Designing a nanobody against a Burkholderiaceae CDI immunity protein

The target is a CDI immunity protein domain-containing protein from Burkholderiaceae. Its site combines glycine-rich strands with loops rich in acidic residues.

Target sequence: MDYFKEAFGGFHPLFDQDAALKLALDVIFADHRLDDLISVISFEERVAGIGGEPGWIIEHREEFDEGWPQGSTFRSFVEPEVYPMENPEFYCDDKTFRRYVEAIANVYEVRHPERKQDLDRLKAALSGL

Starting nanobody: QVQLQESGGGLVQAGGSLRLSCAASGSGFSIIRMGWYRQAPGKEREFVATIAIGGRTNYADSVKGRFTISRDNAKNTVYLQMNSLKPEDTAVYYCAVKTLNLSSGYKVEYYWGQGTQVTVSS

Backbone model:
């Protein structure tokens, strides 16, 4: 089962401005990619983002990323041909990104109590945002 | 591993034109964004232009109307056409690339080229 209802209150691909972020996080947590997410948050060696099949990306803003909205630090994108969305791209700041990740991580912890150590490491990384 | 090869720099008189190229080579990646930065002696590196996979471009105000960025997706190559060059454009021009690593974890990674000198004489 996905996380959309419990973590985010729903998912409306035709209307949600944040649909790309919700989708990417749902896939990341469904695949248990907590270490990869920590790497993106912390800029571990050259890493400034994470992607996957069927065609989604989360980017953490670094020096090379010009032309982003003022104050934005994260970009989520889903290829429209793969998953039809009205808003296939979503920019947000650190506070917003942290809030979304915390919401889904809390639901994830209930479903996967065996992963508490990994979740504690993720929460520590988020606190640096 | 991604390797970047810049070319097309050189010496040109003010008002002249140059075309820079940057080819990304290697395996197991796809390109998200490519771009150009420059650094003049004693100054910080500054943004010149970028182009995203979907073709969206962004330019520094100082080069708008004079420089054009383009790409050839089949060759993983970005170009910078520089027209109406001014002495102030004299700098080392660096190619930069943001990639999705398809062979290891779908990480987004970034790479800088070694630079190519552009000198505009008055």
């Amino acid at each position: 089962m996905d996380y959309f209802k419990e973590a985010f209150g729903g998912f409306h691909p035709l209307f949600d401005q944040d649909a790309a972020l919700k989708l990417a996080l749902d896939v990341i947590f469904a695949d248990h990619r907590l270490d990869d997410l920590i790497s993106v948050i912390s800029f571990e060696e050259r890493v400034a983002g994470i992607g996957g099949e069927p065609g989604w990306i989360i980017e953490h803003r670094e020096e090379f990323d010009e032309g982003w909205p003022q104050g934005s630090t994260f970009r989520s994108f889903v290829e429209p041909e793969v998953y039809p969305m009205e808003n296939p791209e979503f920019y947000c700041d650190d506070k917003t990104f942290r809030r979304y990740v915390e919401a889904i991580a809390n639901v994830y912890e209930v479903r996967h109590p065996e992963r508490k150590q990994d979740l504690d490491r993720l929460k520590a990384a988020l606190s640096g945002l | 591993q991604v390797q970047l090869q810049e070319s097309g720099g050189g010496l040109v008189q003010a008002g002249g034109s140059l075309r820079l190229s940057c080819a990304a080579s290697g395996s197991g990646f796809s390109i998200i964004r490519m771009g150009w930065y420059r650094q003049a002696p004693g100054k910080e590196r500054e943004f010149v232009a970028t182009i995203a996979i979907g073709g969206r471009t962004n330019y520094a105000d100082s080069v708008k109307g004079r420089f054009t960025i383009s790409r050839d997706n089949a060759k993983n190559t970005v170009y910078l056409q520089m027209n109406s060059l001014k002495p102030e454009d004299t700098a080392v021009y660096y190619c930069a690339v943001k990639t999705l690593n398809l062979s290891s974890g779908y990480k987004v990674e970034y790479y800088w080229g070694q630079g190519t000198q552009v000198t505009v004489s008055s």

Every structure and binding outcome here comes from computation, not from experiment. Numbering is sequential along each chain, with no antibody scheme. Each step mutates the baseline, meaning the best design so far. Residues belong to the nanobody unless marked as the target's.

1. What follows from A52N and Y110R? In CDR2, A52 has no steady partner, while Y110 in CDR3 lies against target R46, A48 and E62. Result: Computed binding goes up, and both mutations enter the baseline. R110 forms a salt bridge with target E62, and N52 grazes target R75, E89 and Y91. The charge pair may outweigh the lost contacts with target R46 and A48, though neither mutation is tested alone.

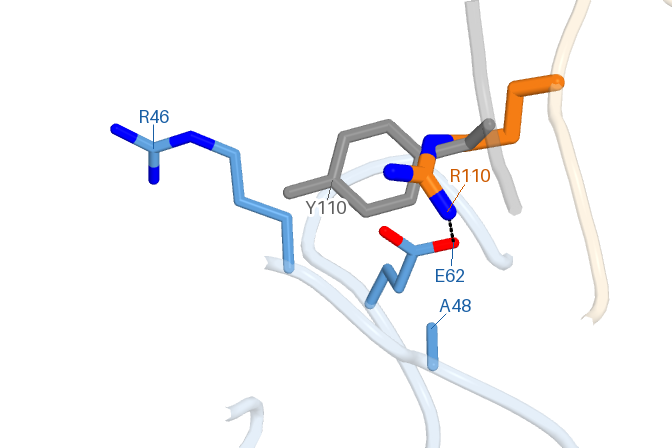
Y110R beside target R46, A48 and E62, with the old side chain gray, the new one orange and target residues blue. These views use one predicted model apiece and draw its polar contacts as dashes; the text follows the consensus of the predictions, so the two can differ.

2. How do K98A and G105P fare in CDR3? K98 forms salt bridges with target E59, E62 and D65, and G105 brushes target R33. Result: The variant is a far poorer predicted binder, so the baseline stays. No reliable pose emerges. Alanine cannot pair with the acidic cluster, and proline may distort the loop.

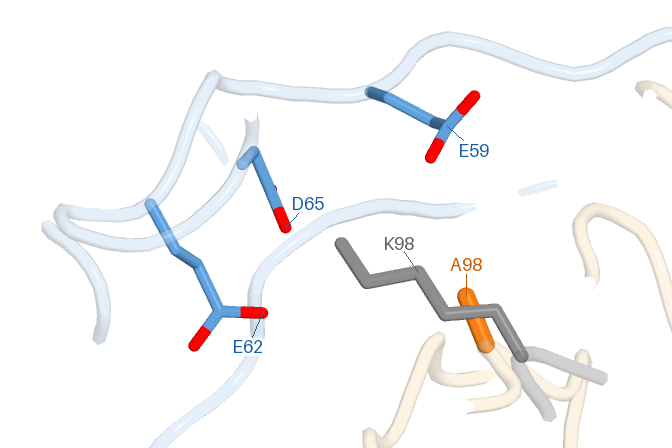
K98A with target E59, E62 and D65.

3. What do R56F and L100P do? R56 in CDR2 pairs with target E89, and L100 in CDR3 rests on target G51. Result: Computed binding goes down sharply, and both are discarded. The model cannot place this variant with confidence, but a lost charge or a constrained backbone could be responsible.

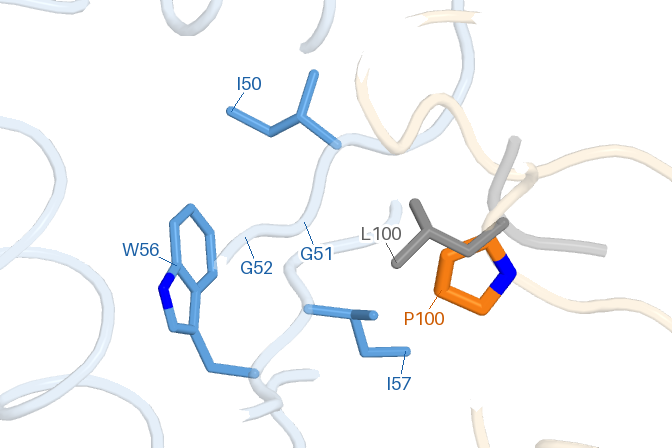
L100P near target G51, W56 and I57.

4. What happens with L100F, Y106S and V108M? L100 touches target G51, and Y106 covers target G51 to E53. The backbones of Y106 and V108 hydrogen-bond to target G51 and G49, respectively. Result: This design is far inferior by the score and is dropped. Its pose is uncertain; reshaping these side chains together may disturb the pairing of CDR3 with the target strand.

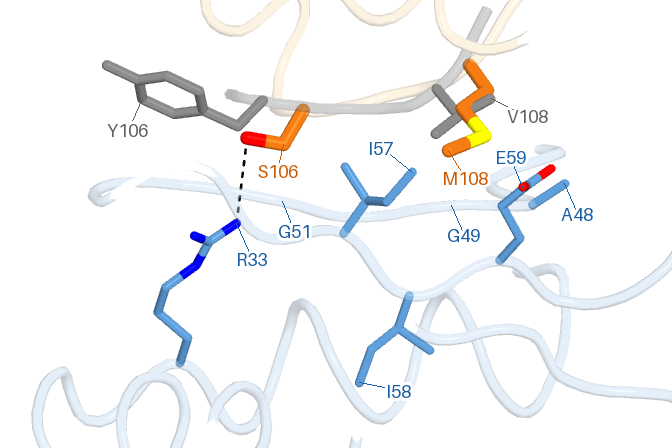
Y106S and V108M near target A48, G49 and G51.

5. How does the baseline respond to N58Y and Y106A? N58 in CDR2 touches target G67, while Y106 hydrogen-bonds to target G51 and E53. Result: The variant is predicted to bind more weakly and is set aside. Y58 still meets target G67, but A106 merely touches target G51. The missing hydrogen bonds are a plausible cause.

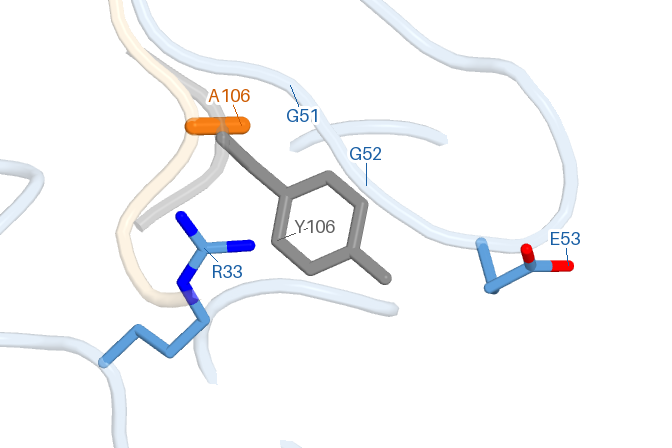
Y106A beside target G51, G52 and E53.

6. What comes of R33Y and N58R? The nanobody's R33, in CDR1, pairs with target E59 but sits near the like charge of target R75; N58 touches target G67. Result: A much weaker binder is expected, and the baseline holds. No dependable pose is found. Losing the salt bridge may cost more than relieving the repulsion gains, although R58 could also contribute.

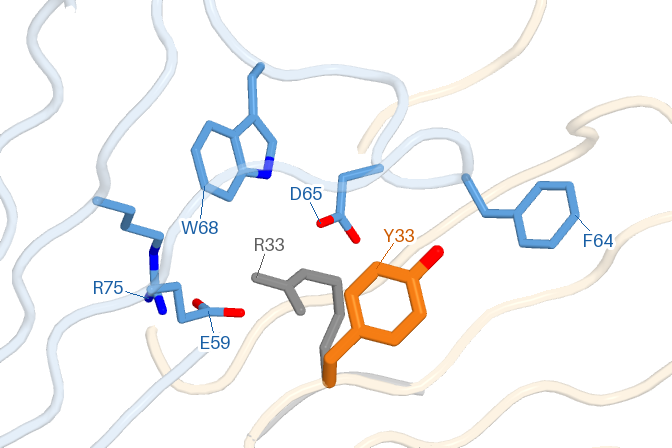
R33Y, laid onto the baseline pose, with target E59, W68 and R75.

7. What is the effect of I32A and R33Q? In CDR1, I32 lies against target I57, next to the salt bridge from R33 to target E59. Result: Computed binding goes down steeply, and neither is kept. The pose is unresolved, but the pair plausibly sacrifices both hydrophobic contact and charge attraction.

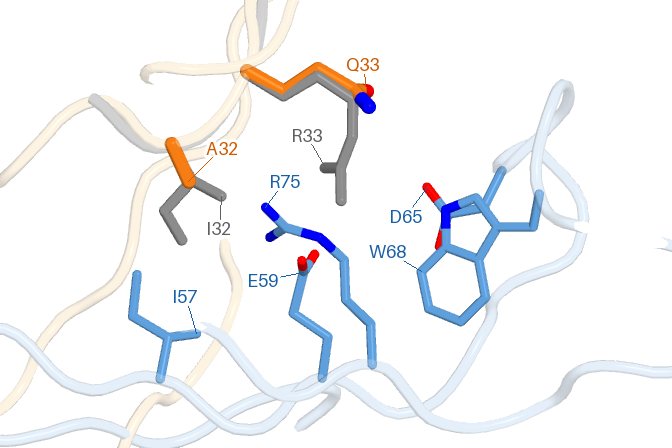
R33Q and I32A, laid onto the baseline pose, with target I57, E59 and R75.

8. Where do K98R, Y106P and V108T lead? K98 faces the target's acidic cluster, while Y106 and V108 bond to the backbone of target G51 and G49. Result: The design is a much poorer predicted binder and is discarded. No trustworthy pose is available. Proline lacks an amide hydrogen and restricts the backbone, so disrupted strand pairing is one candidate explanation.

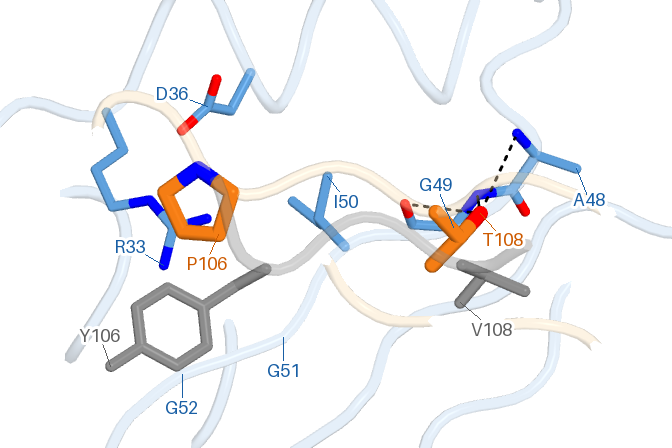
Y106P and V108T near target G49, I50 and G51.

9. What changes with S30R, N52T and Y106W? S30 in CDR1 grazes target E79, N52 brushes target R75, E89 and Y91, and Y106 spans target G51 to E53. Result: The variant is inferior by the score, leaving the baseline in place. R30 gains a salt bridge to target E79, and T52 meets target R75. W106 keeps the backbone bond but loses the hydrogen bond to target E53. These mixed changes offer no clear cause.

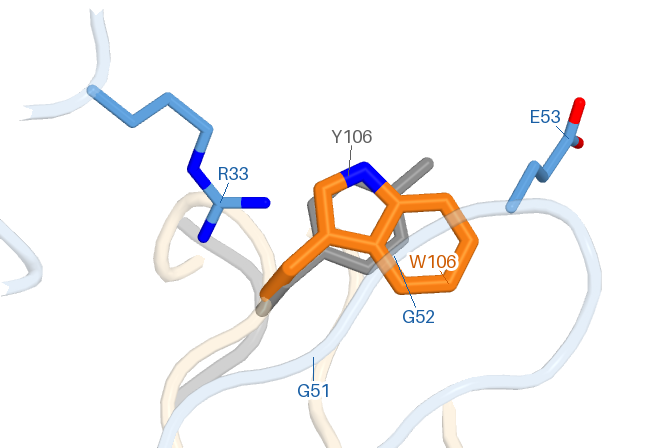
Y106W beside target G51, G52 and E53.

10. How do R33T and L100F compare with the baseline? There, R33 pairs with target E59 and L100 touches target G51. Result: A weaker binder is expected, so both are dropped. F100 adds contact with target I57, while T33 only skims target R75. The lost salt bridge is a likely cost, consistent with steps 6 and 7.

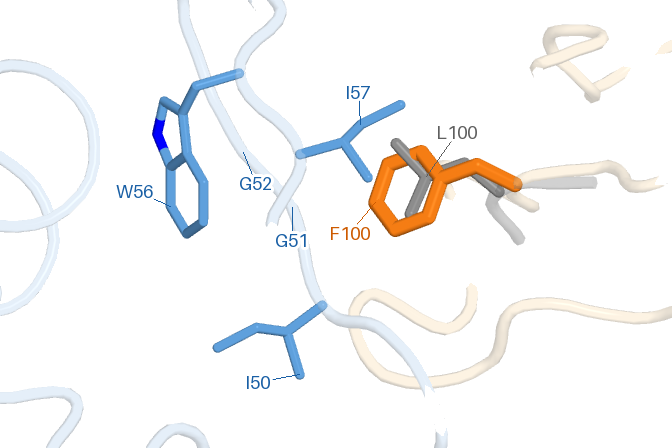
L100F near target G51, W56 and I57.

11. What follows from I53L, G105H and Y106Q? I53 in CDR2 rests on target F77, G105 brushes target R33, and Y106 covers target G51 to E53. Result: Computed binding goes down, and the baseline stands. L53 also reaches target E79, and H105 and Q106 hydrogen-bond to target R33. Meanwhile K107 switches its salt bridge from target D36 to E45, suggesting a loop shift that may offset the gains.

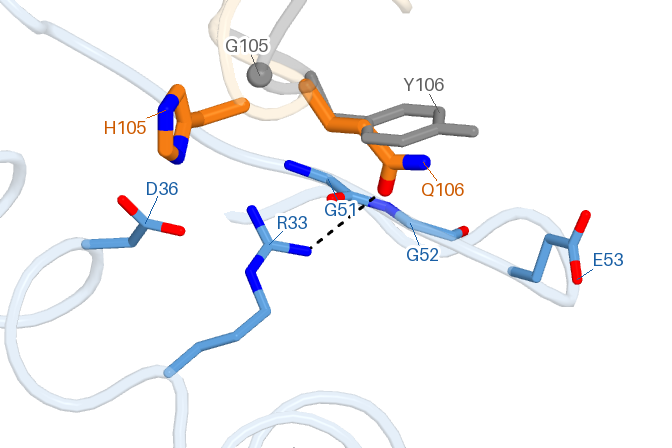
Y106Q and G105H with target R33, D36 and G51.

12. What do I32L and V108P bring? I32 touches target I57, and V108 shares a backbone hydrogen bond with target G49. Result: The variant is predicted to bind far more weakly and is not kept. L32 retains target I57 and adds E59. P108 lies against target V47 and A48 without the bond to G49, and K107 loses target D36. Broken strand pairing is the likelier cause, though it is not isolated.

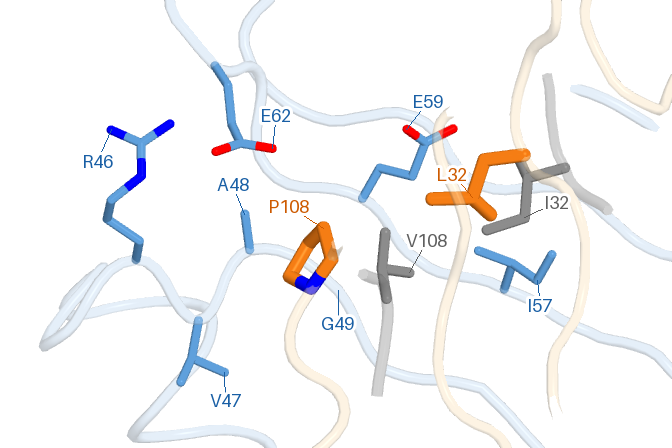
V108P and I32L with target V47, A48, G49 and I57.

13. How do S30R, I53N and Y106G fare? S30 grazes target E79, I53 rests on target F77, and Y106 lies along target G51 to E53. Result: This is a far better predicted binder and becomes the baseline. N53 keeps target F77 and hydrogen-bonds to target R75, while N52 and R56 gain hydrogen bonds to target Y91. R30 makes only light contact, and G106 preserves the backbone bond to target G51. The polar network around CDR2 may drive the gain, and the ring at 106 appears dispensable here.

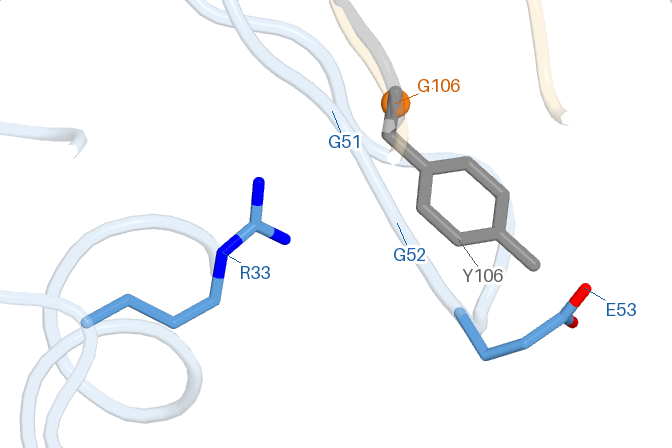
Y106G beside target G51, G52 and E53.

14. What happens with N58Y, K98R and G106T? N58 touches target G67, K98 now pairs with target E62 and D65, and G106 bonds to target G51. Result: The design is inferior by the score and is set aside. Y58 extends to target W68, P69 and Y91, and R98 adds target E59. However, T106 loses the backbone bond, R56 loses target Y91, and framework Y37 loses its hydrogen bond to target F64. Those losses probably outweigh the additions.

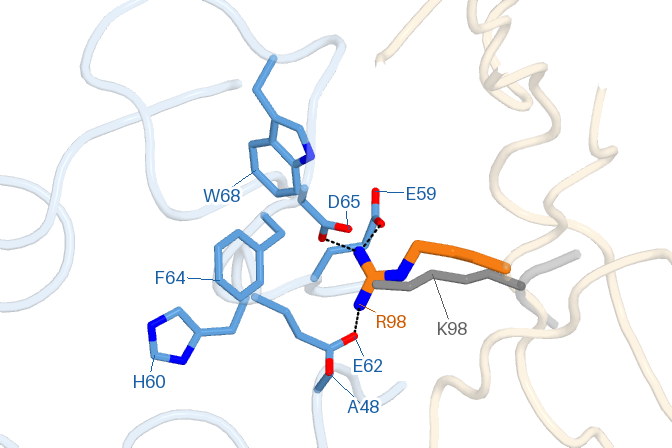
K98R with target E59, E62, F64 and D65.

15. What comes of N53D, K107L and R110L? N53 hydrogen-bonds to target R75, while K107 and R110 pair with target D36 and E62, respectively. Result: Computed binding goes down, so the baseline is unchanged. D53 only brushes target R75 and F77, L107 touches target D36 and V47, and L110 meets target F64. Trading salt bridges for nonpolar contact seems ill suited to this acidic surface.

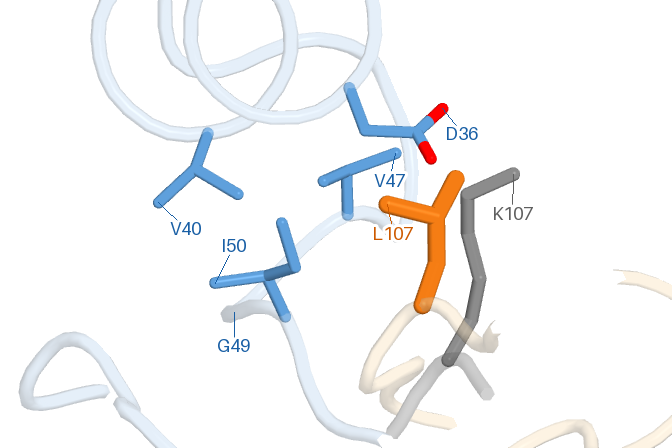
K107L near target D36, V40 and V47.

16. Where do T50I, N58H and L100Y lead? T50 in CDR2 grazes target E66, N58 touches target G67, and L100 rests on target G51 and I57. Result: The variant is predicted to bind more tightly, and its mutations are kept. I50 and H58 have the same partners as before. Y100 stays on target I57 and hydrogen-bonds to target E79; elsewhere, R30 pairs with target E81 and L102 meets target G52 and E53. Tyrosine's hydroxyl, absent from the phenylalanine tried earlier, may help, though its share is not isolated.

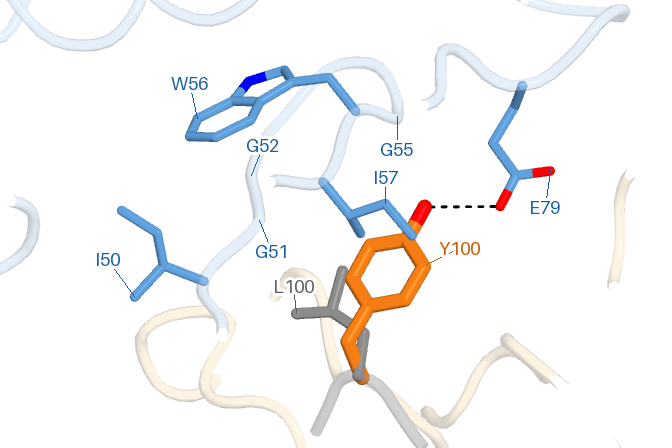
L100Y with target G51, I57 and E79.

The design from step 16 is the best overall and a far better predicted binder than the start, with a confidently modelled interface. It carries S30R, T50I, A52N, I53N, N58H, L100Y, Y106G and Y110R.

Final nanobody: QVQLQESGGGLVQAGGSLRLSCAASGSGFRIIRMGWYRQAPGKEREFVAIINNGGRTHYADSVKGRFTISRDNAKNTVYLQMNSLKPEDTAVYYCAVKTYNLSSGGKVERYWGQGTQVTVSS

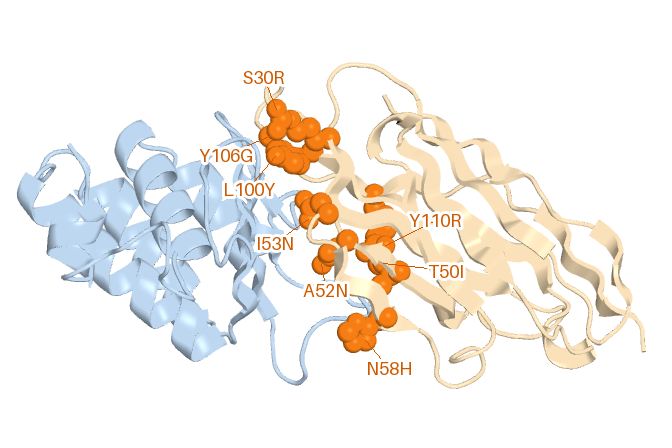
The final complex, with the target pale blue, the nanobody pale orange and side chains that differ from the start as orange spheres.

Because mutations always come in groups, the preferences at single positions are inferences. The predictions favor positive side chains at 33, 98 and 110, facing target E59, E62 and D65. They also favor a CDR3 backbone that pairs with target G49 and G51, served by valine at 108 and glycine at 106. Around target I57, they favor hydrophobic I32 and a tyrosine at 100 that also reaches target E79. In CDR2, neutral polar asparagines at 52 and 53 suit target R75, E89 and Y91, supported by R56, while framework Y37, F47 and W112 hold the target loop bearing F64 and E66.

The predictions disfavor removing those positive charges and placing proline at 100, 105, 106 or 108. They also disfavor extra side-chain contact that comes at the expense of the backbone hydrogen bonds to the target strand.